A binder for this site has to satisfy two kinds of chemistry at once. One part of the surface is greasy, lined with aromatic and aliphatic side chains that gain from being covered. Around it lie acidic and basic groups that want partners of opposite charge, and a strand whose backbone can pair with a strand from the binder. The target is a nucleotidyl transferase AbiEii/AbiGii toxin family protein from Bacteroidales, and the binder is a small designed protein. Every structure and every binding effect described here is computed; none has been measured.

Target sequence: MLEPNEQTYIRSMVEELFPSIQTTLVDSQVTTALASKTFLEKAFLLHELFSVEGWGDIAERKSRHLYDLSKMMDEDFALKAIGDDDLWEFIRHHREVFTSVRGMDYTPDVRKRIVLVPPSEIQAAWEQDYKSMCSSMIFGGKPTFKELLERMHELEKRFHNV
Starting binder, the first parent sequence: SPNLKTLLVDMSMEDLKSMSREELRMLIRFLARRLTRDGDGFVIIVFIVHVAEGEEVSEEAVERLEDVMEEIESEYPGVNIELEIRR

Computed backbone of the complex, before any changes:
Amino acid sequence: MLEPNEQTYIRSMVEELFPSIQTTLVDSQVTTALASKTFLEKAFLLHELFSVEGWGDIAERKSRHLYDLSKMMDEDFALKAIGDDDLWEFIRHHREVFTSVRGMDYTPDVRKRIVLVPPSEIQAAWEQDYKSMCSSMIFGGKPTFKELLERMHELEKRFHNV
Amino acid sequence: SPNLKTLLVDMSMEDLKSMSREELRMLIRFLARRLTRDGDGFVIIVFIVHVAEGEEVSEEAVERLEDVMEEIESEYPGVNIELEIRR
Repeated sequence: MLEPNEQTYIRSMVEELFPSIQTTLVDSQVTTALASKTFLEKAFLLHELFSVEGWGDIAERKSRHLYDLSKMMDEDFALKAIGDDDLWEFIRHHREVFTSVRGMDYTPDVRKRIVLVPPSEIQAAWEQDYKSMCSSMIFGGKPTFKELLERMHELEKRFHNV
Repeated sequence: SPNLKTLLVDMSMEDLKSMSREELRMLIRFLARRLTRDGDGFVIIVFIVHVAEGEEVSEEAVERLEDVMEEIESEYPGVNIELEIRR
């Protein structure tokens, strides 16, 4: 008798509780493409929050994006995504059309001037949100907020050097 | 190398409308916990809510789902939960 694989297990457990809900564990190639897109979207979101006065003042539940980028930034999907001109342009255009943050400059050079480190004026609020997030996290040890900002500074350099 | 996983969750708008906030918590927390149990990794969960021809999108149901998605994301920082509404 074979043990169920992860996809079959998840499907069985979900169907037991919610019979009409379908779950599909996506293969590694599709997952990689989605992860590259998500990585760039998080970076773009941070830039919108930090480059326009007032938009980063509400830090609640947003410090996770710093943490997520810090975990992703050395993975192959992220390293490739930083230099993916077509994917970047797709995201930039989509955000200009559908997000359109007031006061945001969506010119094509955004990638080379991306801001991923919170301005000093809002850092205390973002640090407090990060501490709150860490206190509710299920996992073990977390980098310090200072370490996160050092990683974001490094990630800025990677984007700026494309 | 960290675990990189993506799970698609397909449901109808009718299903979504019928689920309580607590049922959504139960579903989403189970998925997040299960997909992260092997350690640090990056997990994407995509909710695909299917809207039948002529059916209206329930703003209340969508907001309820989005609220729970944000709640669970805060508990599982390596988990990113996205919503697509598909006609």

On the target, Y9, I10, M13, V14, L17 and F18 form much of the greasy surface, and Q22 to V26 include the pairing strand. E6, K37, E41, R64, K71 and E75 supply charge. The binder answers with strand 1 (around residues 4 to 11), helix 2 (around 23 to 37), and a second patch built from strand 2, helix 3 and strand 3. Each variant below is compared with the parent sequence of the moment.

Problem: Binder E23 and L35 sit on helix 2, and D40 lies in the loop that follows. Which direction does predicted binding move with E23→M/L35→K/D40→T?

Solution: Downward, so the parent sequence stays. M23 still covers target F18, as E23 does. L35 has only faint contact with E6, I10 and L25, and K35 merely grazes F139. T40 finds no steady partner. Elsewhere, binder L7 loses T23 and T24. Lysine gives up greasy character near I10, which may contribute, but the three replacements are not separated.

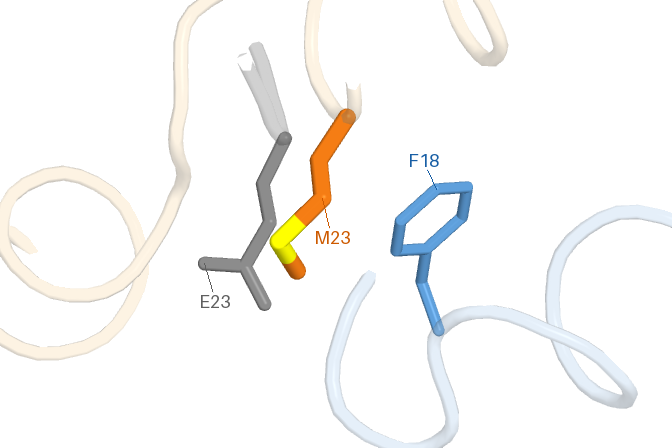
Close-up of E23→M beside target F18, with the old side chain in gray, the new one in orange and target residues in blue. In every panel, a dashed line is a polar contact in that particular model; the text counts only contacts that most of the models share.

Problem: Two helix 2 positions and one on strand 2 change together. Does E23→R/L27→I/F42→M compromise binding relative to the parent sequence?

Solution: Yes, it is predicted to compromise it badly, and the parent stays. R23 keeps F18 and adds a hydrogen bond to the backbone of target L17. I27 holds F18 but loses V14. M42 keeps A35 and M72, exchanging T38 for F77. The poorer cover over V14 is a possible reason, though the variant cannot say which replacement does the harm.

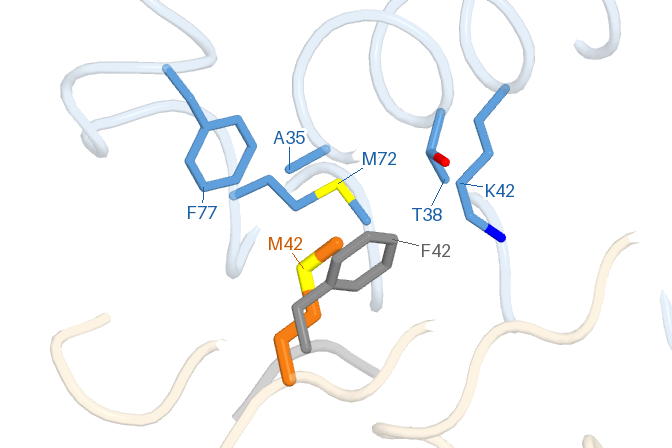
Close-up of F42→M with target A35, T38, K42, M72 and F77.

Problem: T6 and L8 belong to strand 1, which pairs with the target's strand; F42 is on strand 2. Does the T6→A/L8→I/F42→H variant hold on to the target more tightly?

Solution: Seemingly yes, by a plain predicted margin, and it becomes the parent sequence. A6 gives up T6's side-chain hydrogen bond to target T31 and its contact with L34, but keeps the backbone pairing with V26. I8 behaves just as L8 does. H42 leaves A35 and T38 for K71, M72, E75 and F77, with a hydrogen bond to E75. That polar partnership may help, but the gain belongs to the trio.

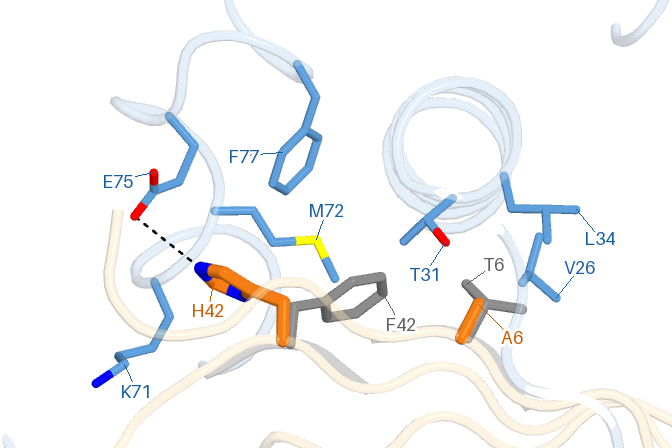
Close-up of T6→A/F42→H with target V26, T31, L34, K71, M72, E75 and F77.

Problem: Binder L27, on helix 2, nestles against target V14 and F18. Is L27→E expected to be affinity-enhancing or affinity-reducing?

Solution: Expected to be strongly reducing; the parent stays. E27 still touches V14 and gains a hydrogen bond to target S12, but it loses F18 and sits near the like-charged E15. Binder F30 also loses V14. As the only replacement, this one carries the blame: a charged side chain probably pays a high price among greasy neighbors, and one hydrogen bond does not cover it.

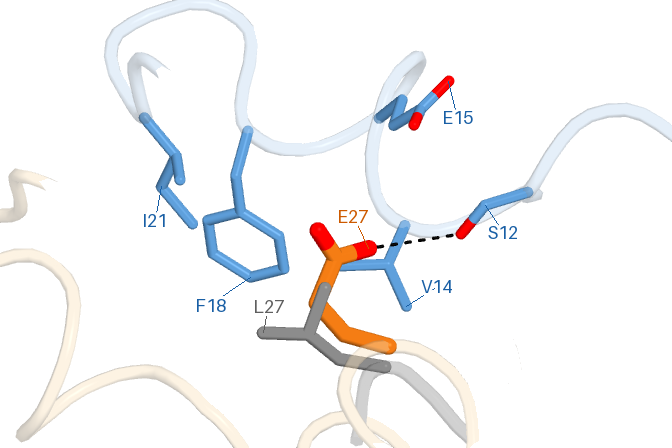
Close-up of L27→E with target S12, V14, E15, F18 and I21.

Problem: D40 is in a loop, H42 on strand 2 and N80 on strand 3. Does the D40→N/H42→Y/N80→I variant retain less affinity for the target than the parent sequence?

Solution: Yes, it is predicted to retain less, and the parent stays. D40 forms a salt bridge with target K71 and touches F139; N40 holds neither. Y42 keeps K71, M72 and E75, but trades the hydrogen bond to E75 for one to the backbone of K71. I80 gains M72 while losing its hydrogen bonds to K42 and R64. The shared theme is lost polar and charged pairing, a likely but unproven cause.

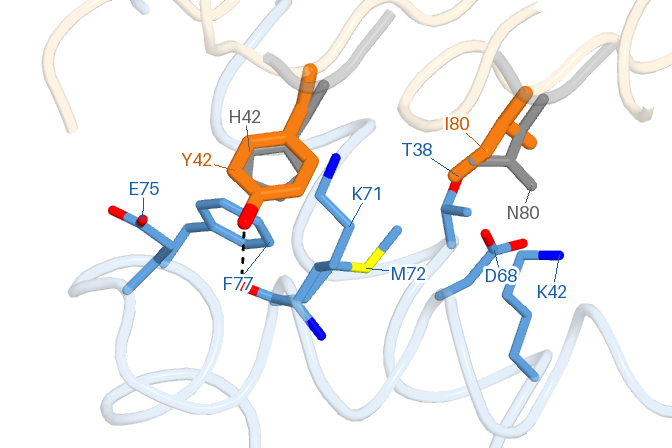
Close-up of H42→Y/N80→I with target T38, K42, D68, K71, M72, E75 and F77.

Problem: S74 sits on helix 3, where its backbone hydrogen-bonds to target S136. Which direction does predicted binding move with S74→N?

Solution: Nowhere; it stays flat, and the parent is kept. N74 loses that backbone hydrogen bond and only brushes R61, R64, M133, S136 and M137. Binder N80 meanwhile picks up contact with K42. The small gain may offset the small loss.

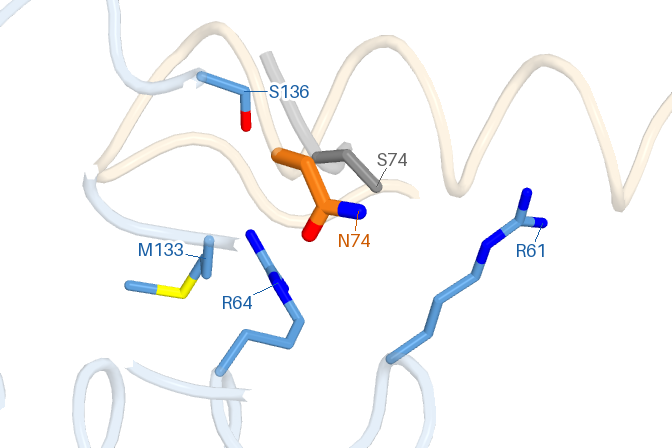
Close-up of S74→N with target R61, R64, M133 and S136.

Problem: K5 and A6 are neighbors on strand 1; S74 is on helix 3. Does K5→I/A6→R/S74→V compromise binding relative to the parent sequence?

Solution: Yes, heavily, according to the prediction, so the parent stays. I5 meets target L2. R6 keeps the V26 backbone pairing and adds L34. V74 gives up its backbone hydrogen bond to S136 for M133, M137 and K142. New contacts therefore do not rescue the variant. Binder L7, V9 and H42 each lose a neighbor, which suggests that a long, charged side chain at 6 fits poorly, though no replacement is isolated.

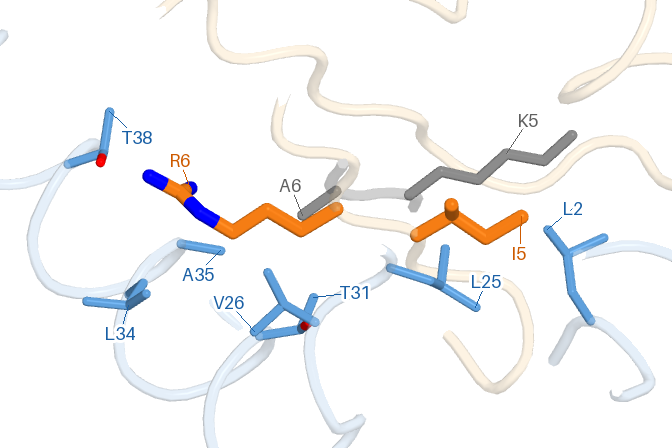
Close-up of K5→I/A6→R with target L2, L25, V26, T31, L34, A35 and T38.

Problem: L4 and D10 lie toward opposite ends of strand 1, and E82 is on strand 3. Does the L4→V/D10→E/E82→A variant hold on to the target more tightly?

Solution: Seemingly not; its predicted grip stays similar, and the parent is kept. V4 touches T31 and F77 but no longer A35. E10 preserves the backbone pairing with target Q22. A82 drops E82's hydrogen bond to T38 and also its closeness to the like-charged E41. Losing a good and a bad contact together may explain the balance.

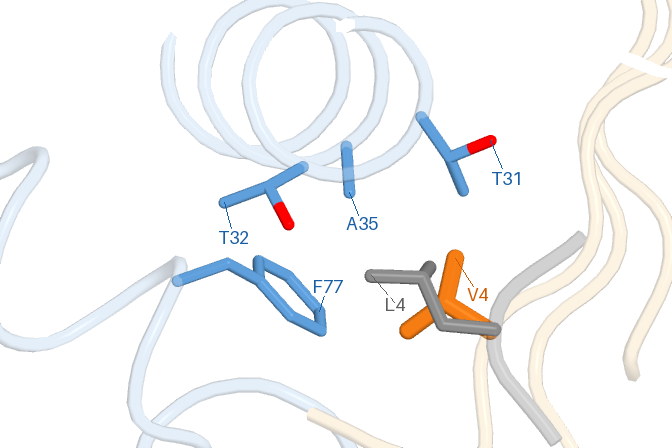
Close-up of L4→V with target T31, T32, A35 and F77.

Problem: L7 is on strand 1, E73 on helix 3 and E82 on strand 3. Is L7→F/E73→Q/E82→D expected to be affinity-enhancing or affinity-reducing?

Solution: Expected to be reducing; the parent stays. F7 gathers more neighbors, adding target L2 and I10 to T23, T24 and L25. Q73 still touches R64 but can no longer form a salt bridge with it. D82 loses the hydrogen bond to T38 while staying near E41. The missing charge pair at R64 is a reasonable suspect, not an isolated one.

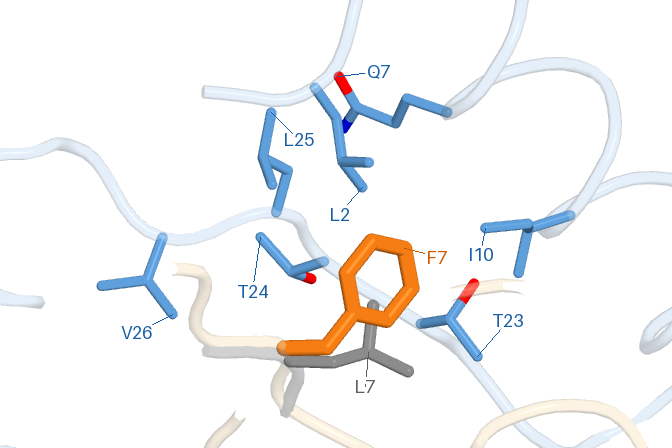
Close-up of L7→F with target L2, Q7, I10, T23, T24, L25 and V26.

Problem: L4 is on strand 1, L31 on helix 2 and E82 on strand 3. Does the L4→F/L31→Q/E82→D variant retain less affinity for the target than the parent sequence?

Solution: Yes, it is predicted to retain less, and the parent stays. F4 keeps A35 and F77 but misses T31. Q31 hydrogen-bonds to target E15, where L31 only skims I10 and V14. D82 again loses T38. Nearby, binder A6, L27 and F30 each lose a greasy contact, so the larger ring at 4 and the polar group at 31 may both disturb the packing.

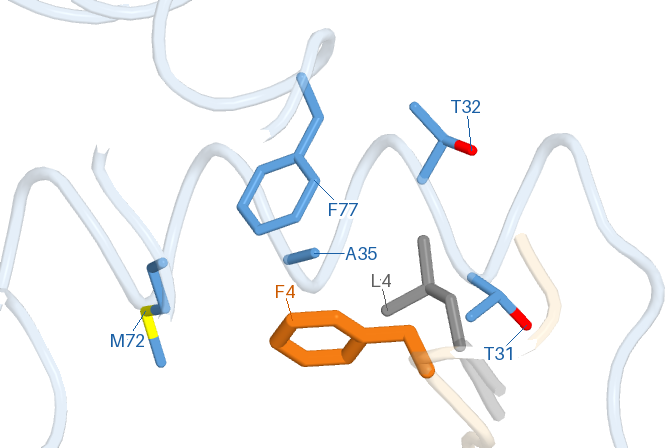
Close-up of L4→F with target T31, T32, A35, M72 and F77.

Problem: I8 is on strand 1, F30 on helix 2 and P77 in the loop after helix 3. Which direction does predicted binding move with I8→L/F30→L/P77→F?

Solution: Upward, plainly, and this variant becomes the parent sequence. L8 restores the starting residue and keeps the same contacts with T24 and V26. L30 holds M13 but releases Y9 and V14. F77 keeps Y67 and M137, though the backbone hydrogen bond to R64 goes. An aromatic ring suits a tyrosine and a methionine, a plausible source of the gain, but the three replacements share the credit.

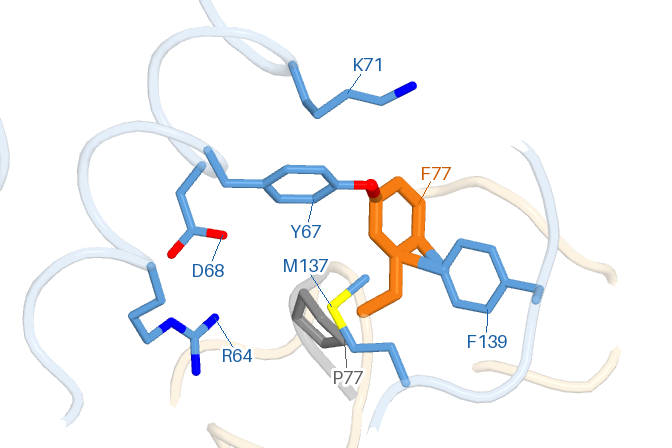
Close-up of P77→F with target R64, Y67, D68, K71, M137 and F139.

Problem: D15 is on helix 1, while L27 and R34 are on helix 2. Does D15→Y/L27→Y/R34→S compromise binding relative to the parent sequence?

Solution: Yes, severely, by prediction; the parent stays. Y15 swaps a hydrogen bond to S20 for contact with S20 and I21. Y27 keeps V14 and F18 and adds I21. S34 retains only I10, losing Y9, M13 and the salt bridge with target E6. That lost charge pair probably matters, but the variant does not weigh it against the two tyrosines.

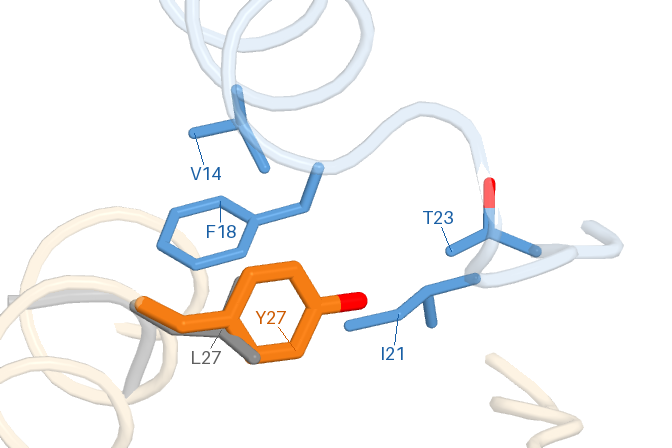
Close-up of L27→Y with target V14, F18, I21 and T23.

Problem: P2 is in the loop before strand 1 and has no steady target contact in the current parent. Does the P2→L variant hold on to the target more tightly?

Solution: Seemingly yes, by a plain predicted margin, and it becomes the parent sequence. L2 covers K71, M72 and E75, and its backbone hydrogen-bonds to E75. Binder D40 gains Y67 and F139, while H42 gives up its own hydrogen bond to E75. As a lone replacement, leucine earns the credit, probably by putting a greasy side chain against M72.

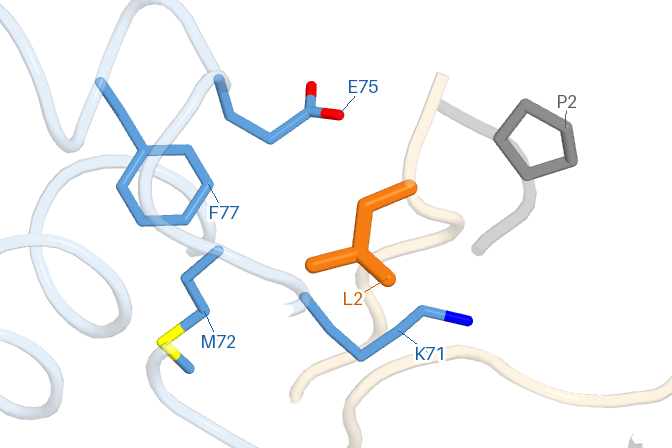
Close-up of P2→L with target K71, M72, E75 and F77, the old binder laid onto the new pose.

Problem: L4 is on strand 1, R34 on helix 2 and E82 on strand 3. Is L4→I/R34→E/E82→Q expected to be affinity-enhancing or affinity-reducing?

Solution: Expected to be reducing; the parent stays. I4 keeps A35 and F77 and adds T31. E34 holds only M13, losing Y9, I10 and the salt bridge with E6. Q82 keeps its hydrogen bond to T38 but not its salt bridge with K37. Binder K5 now pairs with E6, an incomplete repair. Reversing the charge beside an acidic residue is a likely cost, though not an isolated one.

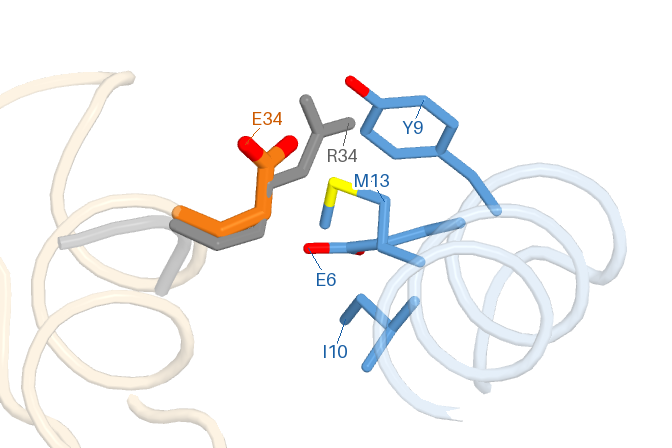
Close-up of R34→E with target E6, Y9, I10 and M13.

Problem: S74, on helix 3, now rests against target R61. Does the S74→A variant retain less affinity for the target than the parent sequence?

Solution: Yes, it is predicted to retain less, and the parent stays. A74 still rests against R61, and the one listed loss is distant: binder D40 lets go of F139. The contacts do not really explain the drop.

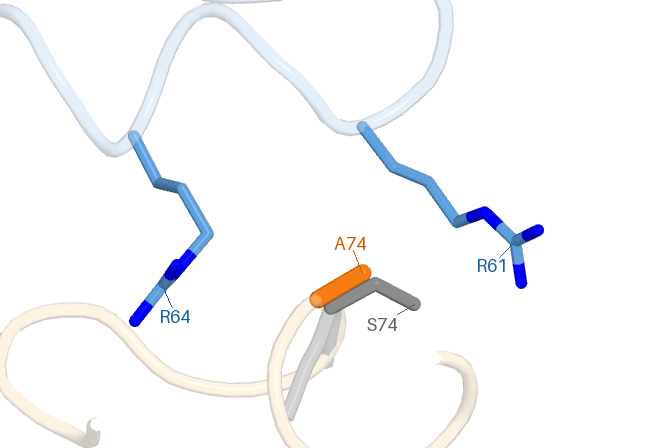
Close-up of S74→A with target R61 and R64.

Problem: A6 and V9 are on strand 1, and L30 is on helix 2. Which direction does predicted binding move with A6→S/V9→N/L30→I?

Solution: Sharply downward, so the parent is kept. S6 and N9 add hydrogen bonds to T31 and T23, and I30 still covers M13. Yet binder L7 loses I10 and T24, and R37 loses its salt bridge with E6. The added polarity on strand 1 may not repay those losses, but the replacements remain unseparated.

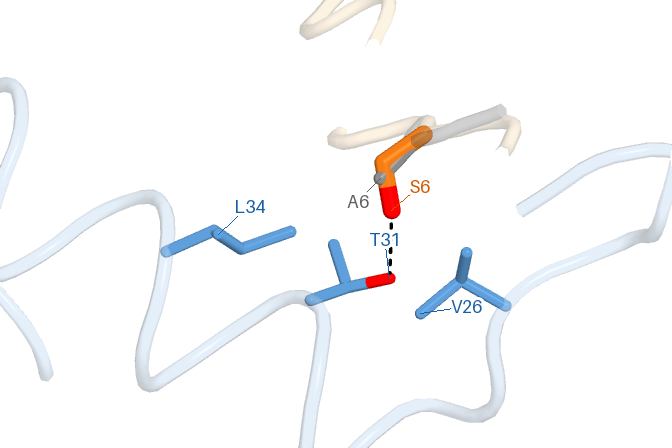
Close-up of A6→S with target V26, T31 and L34.

The last parent sequence is the best design overall. It differs from the start by P2→L/T6→A/F30→L/F42→H/P77→F and is predicted to bind far better.

Final binder: SLNLKALLVDMSMEDLKSMSREELRMLIRLLARRLTRDGDGHVIIVFIVHVAEGEEVSEEAVERLEDVMEEIESEYFGVNIELEIRR

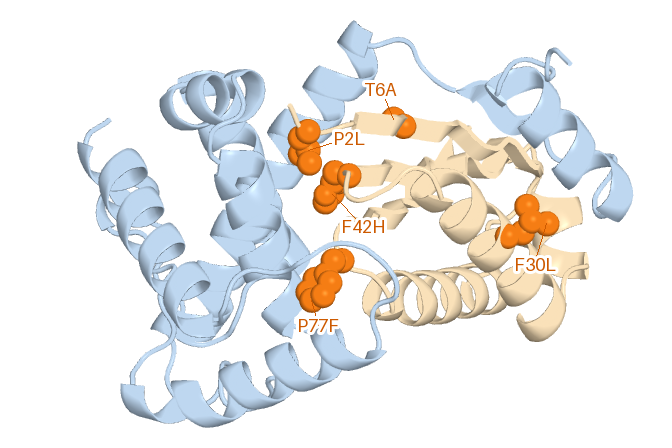
The whole final complex, with the target in pale blue, the binder in pale orange and the side chains that differ from the start as orange spheres.

What does this target want from a binder? The predictions favor a greasy helix 2 facing V14 and F18, with leucine at 27. Glutamate there is harmful on its own, and isoleucine and tyrosine appear only in variants that fall far behind. At 34 they favor arginine, which pairs with E6 and covers Y9, I10 and M13; serine and glutamate both come with losses, always in company.

Strand 1 pairs through its backbone with Q22, T24 and V26. That pairing survives the side-chain swaps at 6, so it does not explain the failures there. Alanine at 6 is the favored choice so far, while arginine and serine occur in much weaker combinations. Position 4 accepts valine in a neutral variant; phenylalanine and isoleucine accompany losses.

In the second patch, leucine at 2 is the clearest gain. Histidine at 42 and phenylalanine at 77 belong to improved variants, but neither is proven alone. Aspartate at 40 is worth keeping for K71, and glutamate at 73 for R64. Serine at 74 tolerates asparagine but not alanine, for reasons the contacts leave open. Position 82 looks more forgiving, since alanine there occurs in a neutral variant.

The predictions advise against placing charge in the greasy groove, breaking salt bridges with E6, K71 or R64, or trusting a new contact to pay for lost packing.